# Side-chain swaps in a minibinder against a DUF4440 protein

Target, a DUF4440 domain-containing protein from an Acidobacteriota bacterium: MALSLTPTIAATSKSFLLFFADDVEFYHDQGGVTLGRAALTDSIKKNICDKVTRELVPGTLQVHYMKGYGAVEMGVHRFHHPGHEDTEGVGEASFIHLWQYKDGAWKITRVISYDHHSAQKK

Starting minibinder, 63 residues: MSELSKEERLAGLAAIAFTIIKYGSKEEKKGFLENLKIFLEESDPFVRETVKKLIKEVEKSLQ

The site on the target combined strand residues (Val63, Tyr65, Trp99, Tyr101, Trp106) with a helical patch around Ser15 and Phe19, so it offered many aromatic rings and some hydrogen-bonding partners. The binder approached it with two helices and the loop after the second.

Every structure and binding verdict here came from a computed prediction of the interface, not from measurement. Each mutant was built on, and compared with, the best design so far, which I call the reference.

## 1. p.Phe39Leu

The model's output for p.Phe39Leu was improved binding to the target. Phe39, in the binder's second helix, had rested against target Ser15, Phe16 and Phe19, and Leu kept all three partners. Binder Glu42 moved its nonpolar contact from target Ser15 to Phe16, while binder Arg9 and Leu13 lost some packing.

Those changes don't obviously add up to a gain. My guess is that a smaller, more flexible hydrophobe fitted more comfortably beside the two target rings. This mutant became the reference.

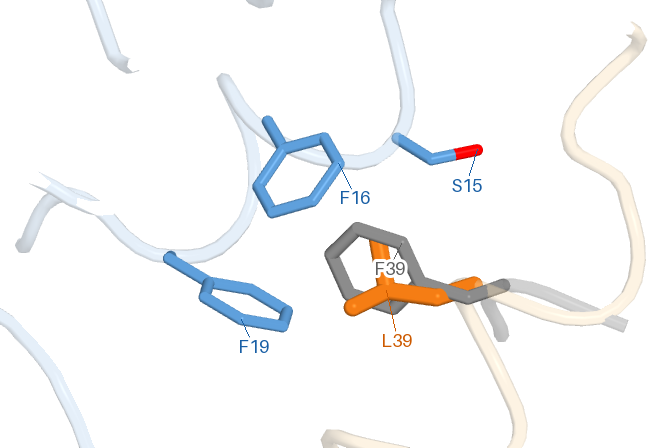
Close-up of p.Phe39Leu with target Ser15, Phe16 and Phe19, showing the old side chain in gray, the new one in orange and target residues in blue. Only one of the repeated predictions is pictured each time, with dashes for its possible hydrogen bonds; some don't hold up in repeat predictions, and the text doesn't count them.

## 2. p.Glu28Lys + p.Ile38Tyr

The predicted consequence of p.Glu28Lys + p.Ile38Tyr was greatly weakened binding. Glu28, in the binder's second helix, had hydrogen-bonded to target Tyr65, nestled among Tyr65, Tyr101 and Trp106, and bonded to Trp106 through its own backbone. Binder Ile38 had touched target Ser15.

The mutant could not be placed reliably on the target. Lys reversed the charge and could not accept a hydrogen bond as Glu did, while Tyr added bulk, so either swap could have contributed.

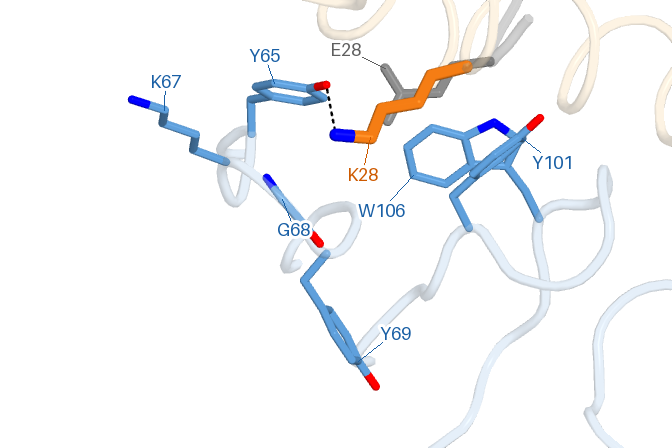
Close-up of p.Glu28Lys with target residues including Tyr65, Tyr101 and Trp106.

## 3. p.Leu10Ala + p.Gly24Ala

The pair p.Leu10Ala + p.Gly24Ala likely made a far looser binder than the reference. Position 10, in the binder's first helix, had no lasting target contact before or after. Gly24, in the turn between the helices, had only grazed target Tyr65, whereas Ala pressed against it. The binder shifted, and its Ile38 lost target Ser15.

An added contact was no guarantee of improvement. The new methyl may have crowded Tyr65 or strained the turn, or trimming Leu10 may have loosened the binder's own fold.

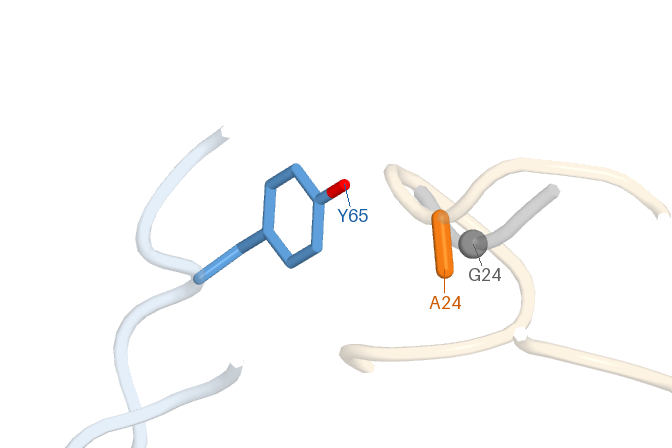
Close-up of p.Gly24Ala with target Tyr65.

## 4. p.Glu42Ser

The way I read the prediction, p.Glu42Ser was a large loss for binding. From the loop after the binder's second helix, Glu42 had hydrogen-bonded to target Ser13 and leaned on Phe16. With Ser there, no dependable binding arrangement emerged.

Ser can hydrogen-bond too, but it is short and neutral. I infer that this edge of the site preferred an acidic group, or more reach than Ser offered.

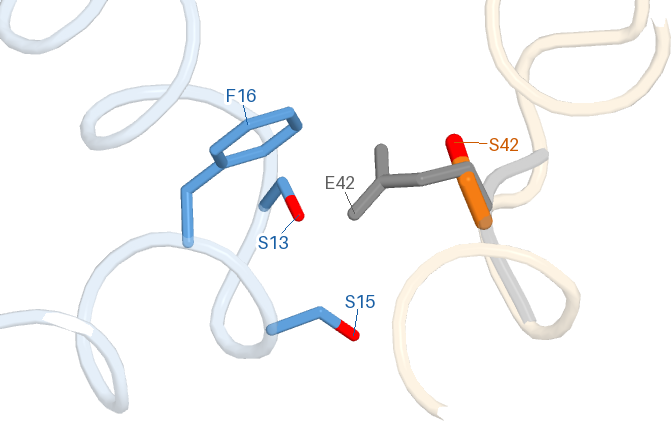
Close-up of p.Glu42Ser, overlaid on the reference pose, with target Ser13, Ser15 and Phe16.

## 5. p.Leu13Met + p.Glu42Ser

With p.Leu13Met + p.Glu42Ser engineered in, the target was expected to find the binder a much looser partner. Leu13, in the binder's first helix, had just brushed target Ala2 and Phe19, and binder Glu42 had engaged target Ser13 and Phe16. Again the model could not settle on a placement.

Since Ser42 alone had done the same, this showed only that Met13 did not rescue it.

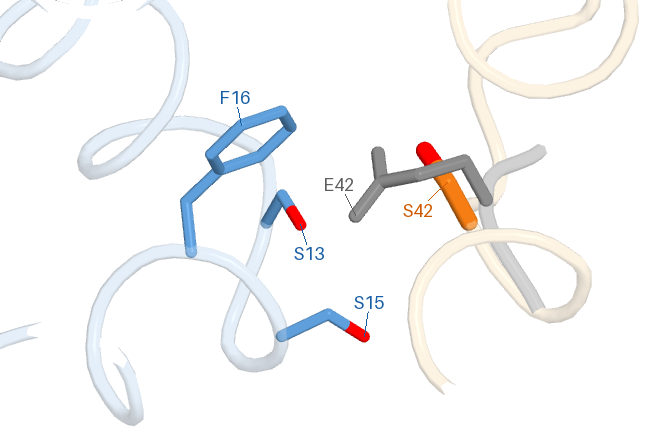
Close-up of p.Glu42Ser, overlaid on the reference pose, with target Ser13, Ser15 and Phe16.

## 6. p.Glu28Ala + p.Phe32Trp

The takeaway for p.Glu28Ala + p.Phe32Trp was that predicted binding deteriorated sharply. Binder Glu28 and Phe32, one helical turn apart, had both lain against target Trp106, and the mutant's position was too uncertain to assign new contacts.

Ala removed the carboxylate that had bonded to target Tyr65, and Trp put a larger ring into an already occupied space. This pair alone could not separate the two effects.

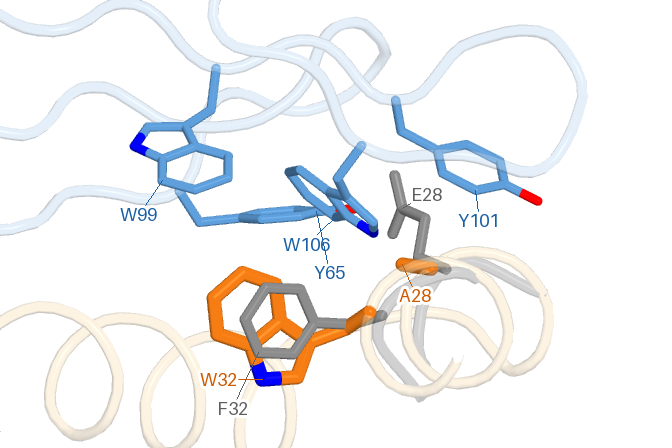
Close-up of p.Glu28Ala + p.Phe32Trp, overlaid on the reference pose, with target Tyr65, Trp99, Tyr101 and Trp106.

## 7. p.Leu13Ile + p.Glu27Leu

For p.Leu13Ile + p.Glu27Leu, the model returned improved binding. Where binder Leu13 had only skimmed the surface, Ile sat against target Phe19 and Trp99. At position 27, early in the binder's second helix, Leu kept the backbone hydrogen bond to target Tyr101 and added nonpolar contact with that residue. Binder Ile38 also reached target Phe19.

Both swaps put aliphatic carbon against aromatic residues, a plausible source of the gain, though neither was tested alone. Both were carried forward with Leu39 as the new reference.

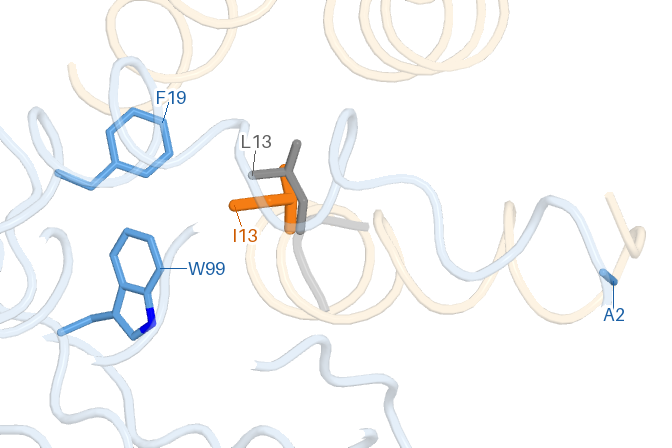
Close-up of p.Leu13Ile with target Ala2, Phe19 and Trp99.

## 8. p.Lys6Arg + p.Asn35Gln

The computed consequence of p.Lys6Arg + p.Asn35Gln was preserved binding. Binder position 6 stayed clear of the target. Asn35, in the binder's second helix, had contacted target Phe19 and Trp106 and hydrogen-bonded to the Trp106 backbone. Gln did all that and also reached target Ala105.

However, the binder shifted, its Ile13 losing target Trp99 and its Ile38 losing target Phe19. Gains and losses may have cancelled, and the reference stayed.

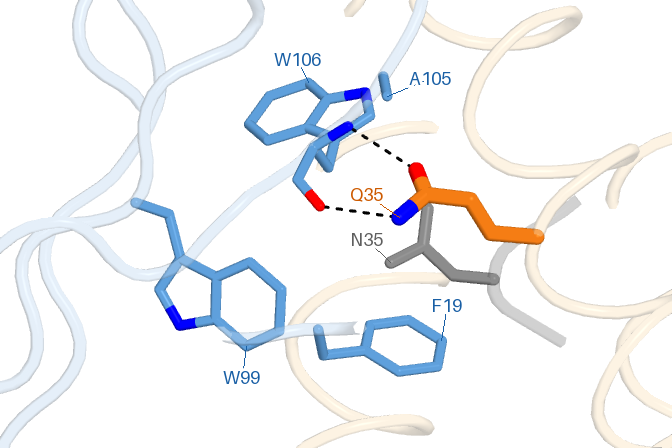
Close-up of p.Asn35Gln with target Phe19, Trp99, Ala105 and Trp106.

## 9. p.Asn35Gln + p.Ser43Pro

The combination p.Asn35Gln + p.Ser43Pro likely left the binder neither tighter nor looser. Gln35 again kept its hydrogen bond and added target Ala105, while binder loop position 43 had no persistent contact as Ser or Pro.

The binder moved, with the same Ile13 and Ile38 losses, this time alongside new contacts from its Phe32 to target Phe19 and its Val47 to target Phe16. The repeat suggested that the longer amide fitted by nudging its neighbours. Neither swap was kept.

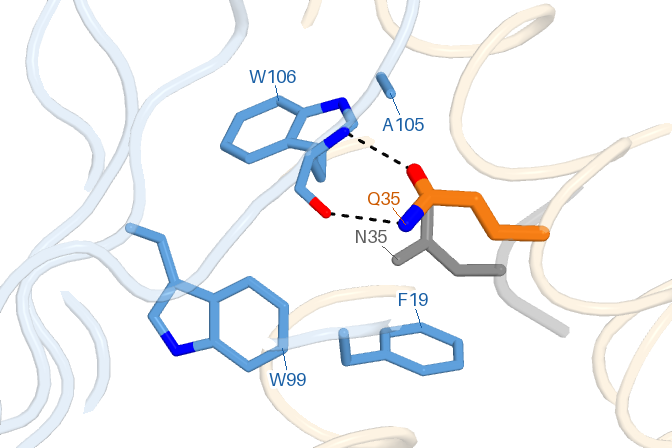
Close-up of p.Asn35Gln with target Phe19, Trp99, Ala105 and Trp106.

## 10. p.Lys6Arg

As I see it, p.Lys6Arg was a non-event for predicted binding. Neither side chain at this early position in the binder's first helix engaged the target. Exchanging one positive residue for another away from the interface gave the target little to notice, and Lys stayed.

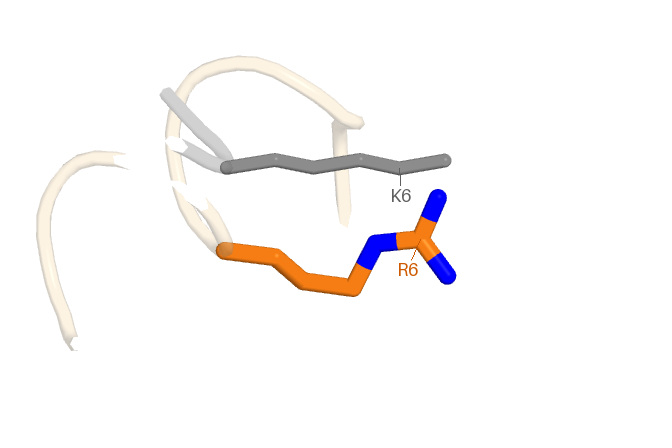
Close-up of p.Lys6Arg, with no target residue near enough to be drawn.

## 11. p.Glu42Asp

Given p.Glu42Asp, the target was predicted to find the binder an essentially unchanged partner. In the current reference, binder Glu42 touched and hydrogen-bonded to target Ser15. The shorter Asp made only glancing contact, the pose shifted, and binder Leu4 picked up target Arg54.

That hydrogen bond therefore looked dispensable. Asp was tolerated where Ser had not been, which points toward the negative charge, although the two were tested on different references. Glu was retained.

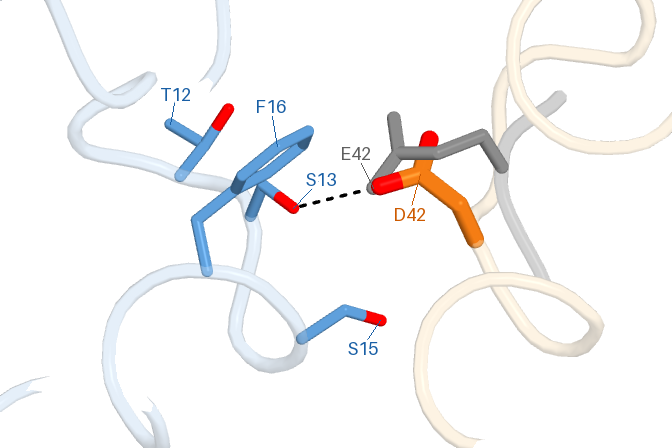
Close-up of p.Glu42Asp with target Thr12, Ser13, Ser15 and Phe16.

## 12. p.Glu28Asp

The takeaway for p.Glu28Asp was that modelled binding fell steeply. Binder Glu28 had bonded to target Tyr65 while lying among Tyr65, Tyr101 and Trp106, but Asp yielded no trustworthy placement.

The charge was unchanged and the side chain just one methylene shorter. Here, unlike at position 42, exact reach seemed to matter, probably to deliver the carboxylate to Tyr65 while the carbon stem met the rings.

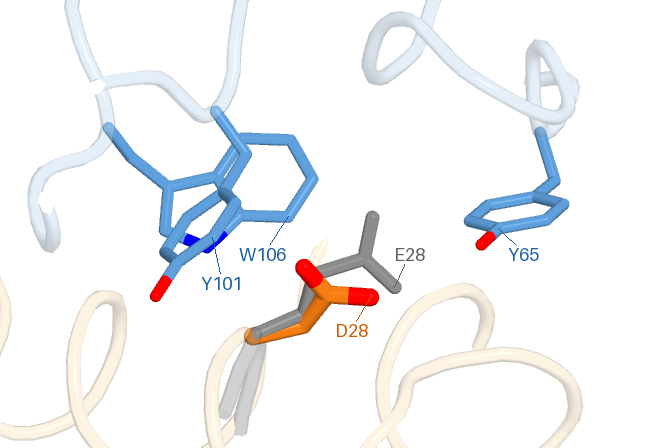
Close-up of p.Glu28Asp, overlaid on the reference pose, with target Tyr65, Tyr101 and Trp106.

## 13. p.Glu28Leu

The model's verdict on p.Glu28Leu was severely impaired binding. The binder adopted a different pose, with Leu28 against target His64, Met66 and Val72 instead of the aromatic trio that had held Glu.

Leu is close to Glu in size and might seem a natural partner for rings, but its side chain cannot hydrogen-bond. Nonpolar bulk alone apparently could not hold the original arrangement.

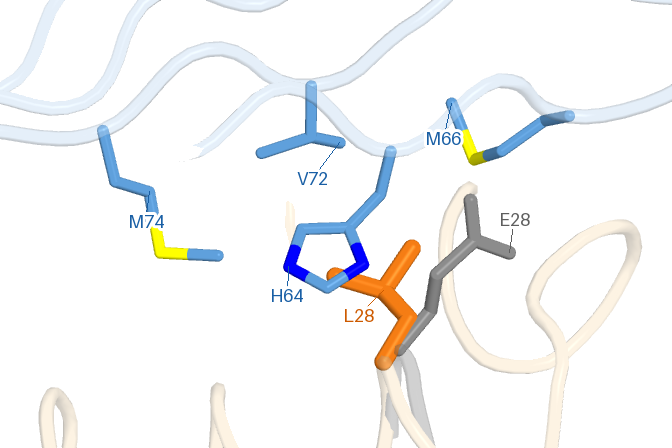
Close-up of p.Glu28Leu, with the earlier binder overlaid on the new pose, showing target His64, Met66, Val72 and Met74.

## 14. p.Glu8Leu + p.Phe32Val

The expected consequence of p.Glu8Leu + p.Phe32Val was weakened binding. Glu8, in the binder's first helix, had no regular target partner, and Leu only brushed target Leu56 and Pro58. Binder Val32 still touched target Trp106, as Phe had, and binder Ile20 gained target Tyr65.

The contacts alone don't explain the drop. Val probably covered less of Trp106, and it suits helices less well, but Leu8 cannot be excluded as a cause.

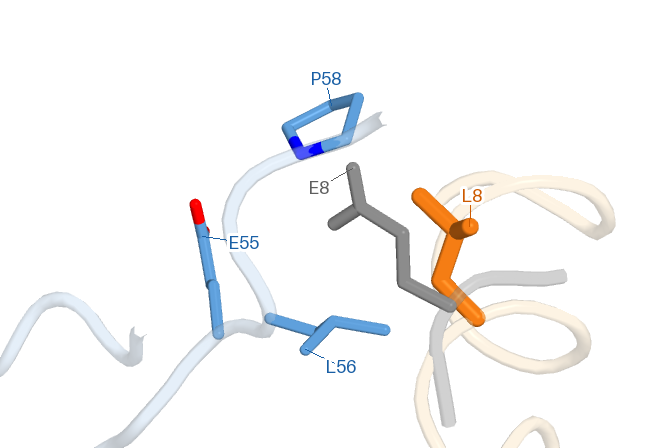
Close-up of p.Glu8Leu with target Glu55, Leu56 and Pro58.

## 15. p.Glu28Ala

On its own, p.Glu28Ala likely made the binder far looser than the reference. The pose shifted, and Ala28 touched only target His64, giving up Glu's hydrogen bonds and aromatic neighbours. Binder Ile38 also lost target Phe19.

A methyl group offered neither reach nor polarity. This suggested that Ala28 could have accounted for mutant 6 without any help from Trp32.

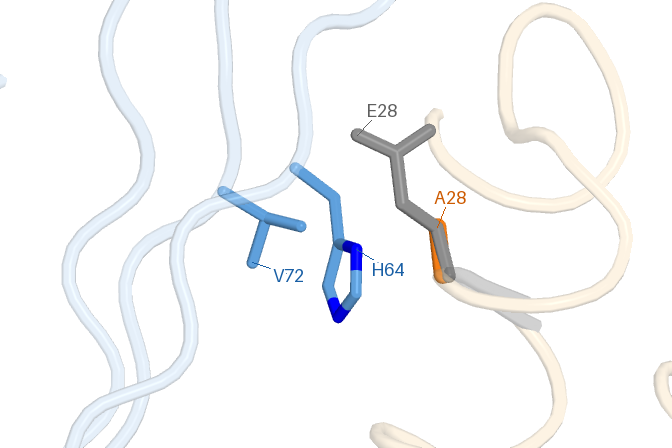
Close-up of p.Glu28Ala, with the earlier binder overlaid on the new pose, showing target His64 and Val72.

## 16. p.Leu27Met

By my reading of the model, p.Leu27Met made no real difference to binding. Binder Met27 kept the backbone hydrogen bond to target Tyr101 but lost Leu's nonpolar contact with it.

That contact thus seemed to count for little, hinting that Ile13 mattered more in mutant 7, though not proving it. Leu27 stayed.

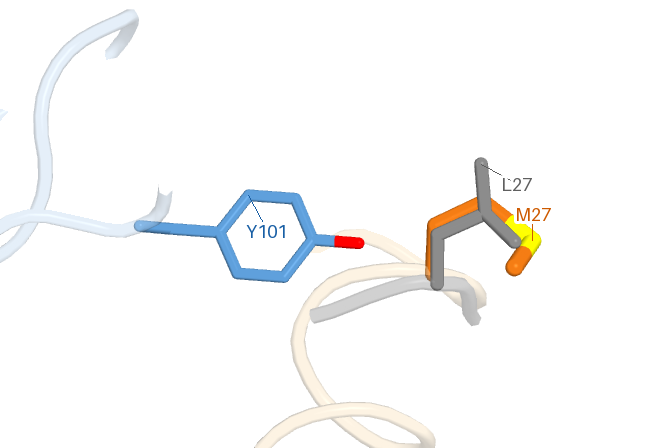
Close-up of p.Leu27Met with target Tyr101.

## 17. p.Glu28Asp + p.Glu42Gln

With p.Glu28Asp + p.Glu42Gln built in, the target was expected to find a far looser partner. Binder Glu28 had hydrogen-bonded to target Tyr65 and binder Glu42 to target Ser15, but the mutant had no well-defined position.

Asp28 had already been this damaging alone, so the result could not tell us whether position 42 accepted a neutral amide.

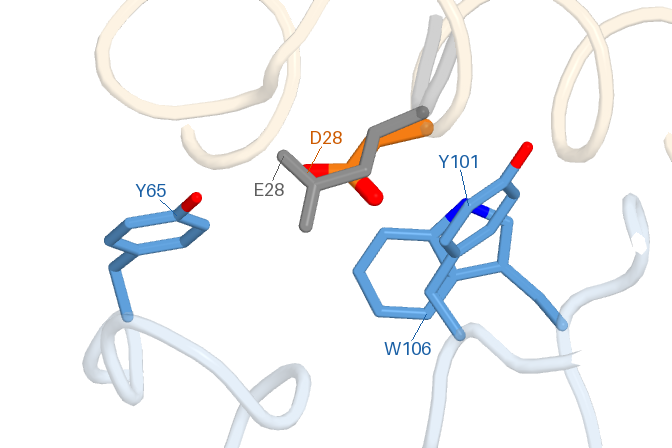
Close-up of p.Glu28Asp, overlaid on the reference pose, with target Tyr65, Tyr101 and Trp106.

## 18. p.Ala15Ile + p.Glu28Val

The takeaway for p.Ala15Ile + p.Glu28Val was that computed binding deteriorated badly. Ala15, in the binder's first helix, had sat against target Val63, and binder Glu28 among the target's rings. No credible placement was found for the mutant.

Ile may have crowded Val63, but short, nonpolar Val lacked what Glu28 seemed to provide, so the effect of Ile15 remained unknown.

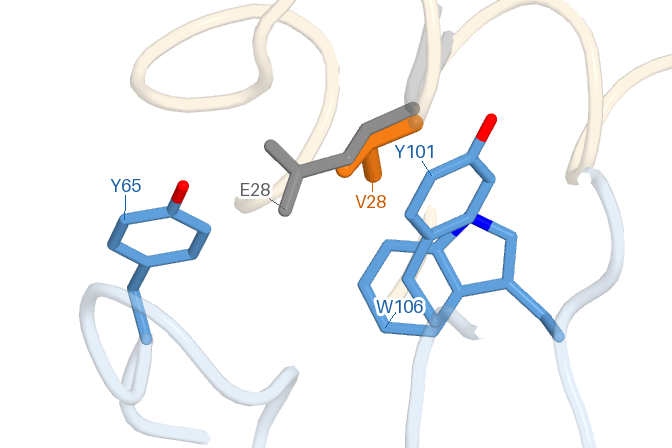
Close-up of p.Glu28Val, overlaid on the reference pose, with target Tyr65, Tyr101 and Trp106.

## What this target wants from a binder

The best design overall was mutant 7, carrying p.Leu13Ile + p.Glu27Leu + p.Phe39Leu. It was predicted to bind far better than the start, with a confidently modelled interface.

Final sequence: MSELSKEERLAGIAAIAFTIIKYGSKLEKKGFLENLKILLEESDPFVRETVKKLIKEVEKSLQ

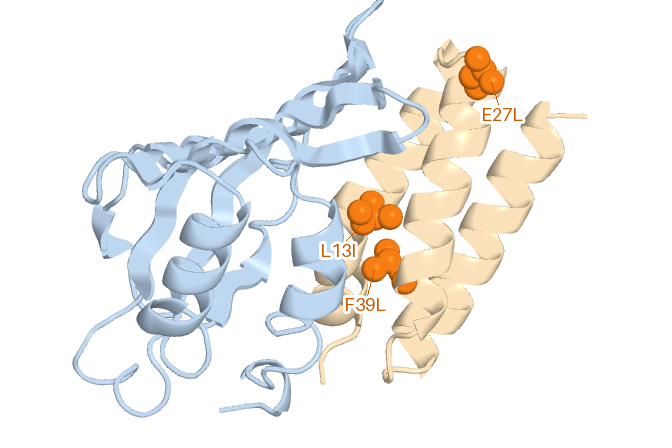
The whole final complex, with the target in pale blue, the binder in pale orange and the side chains that differ from the start as orange spheres.

Above all, the predictions favored Glu at binder position 28, hydrogen-bonded to target Tyr65 and lying against Tyr101 and Trp106. Asp, Leu and Ala each caused a large predicted loss alone, as did pairs containing Lys or Val, so both length and polarity appeared necessary.

Around it they favored hydrophobic cover for the target's rings: binder Ile13 on target Phe19 and Trp99, Leu39 on Phe19, and probably Phe32 on Trp106. Binder Ala15, Ile16, Thr19, Ile20 and Tyr23 covered target Val63, Tyr65, Trp99 and Trp106, though none was varied alone. There was latitude for Asn or Gln at binder position 35, bonding to the target Trp106 backbone, for Leu or Met at 27, and for Glu or Asp at 42.

The predictions argued against replacing Glu28, putting Ser at 42, or combining Ala10 with Ala24 or Leu8 with Val32. Extra contacts were no reliable guide either, since every mutant that moved the binder did no better than its reference.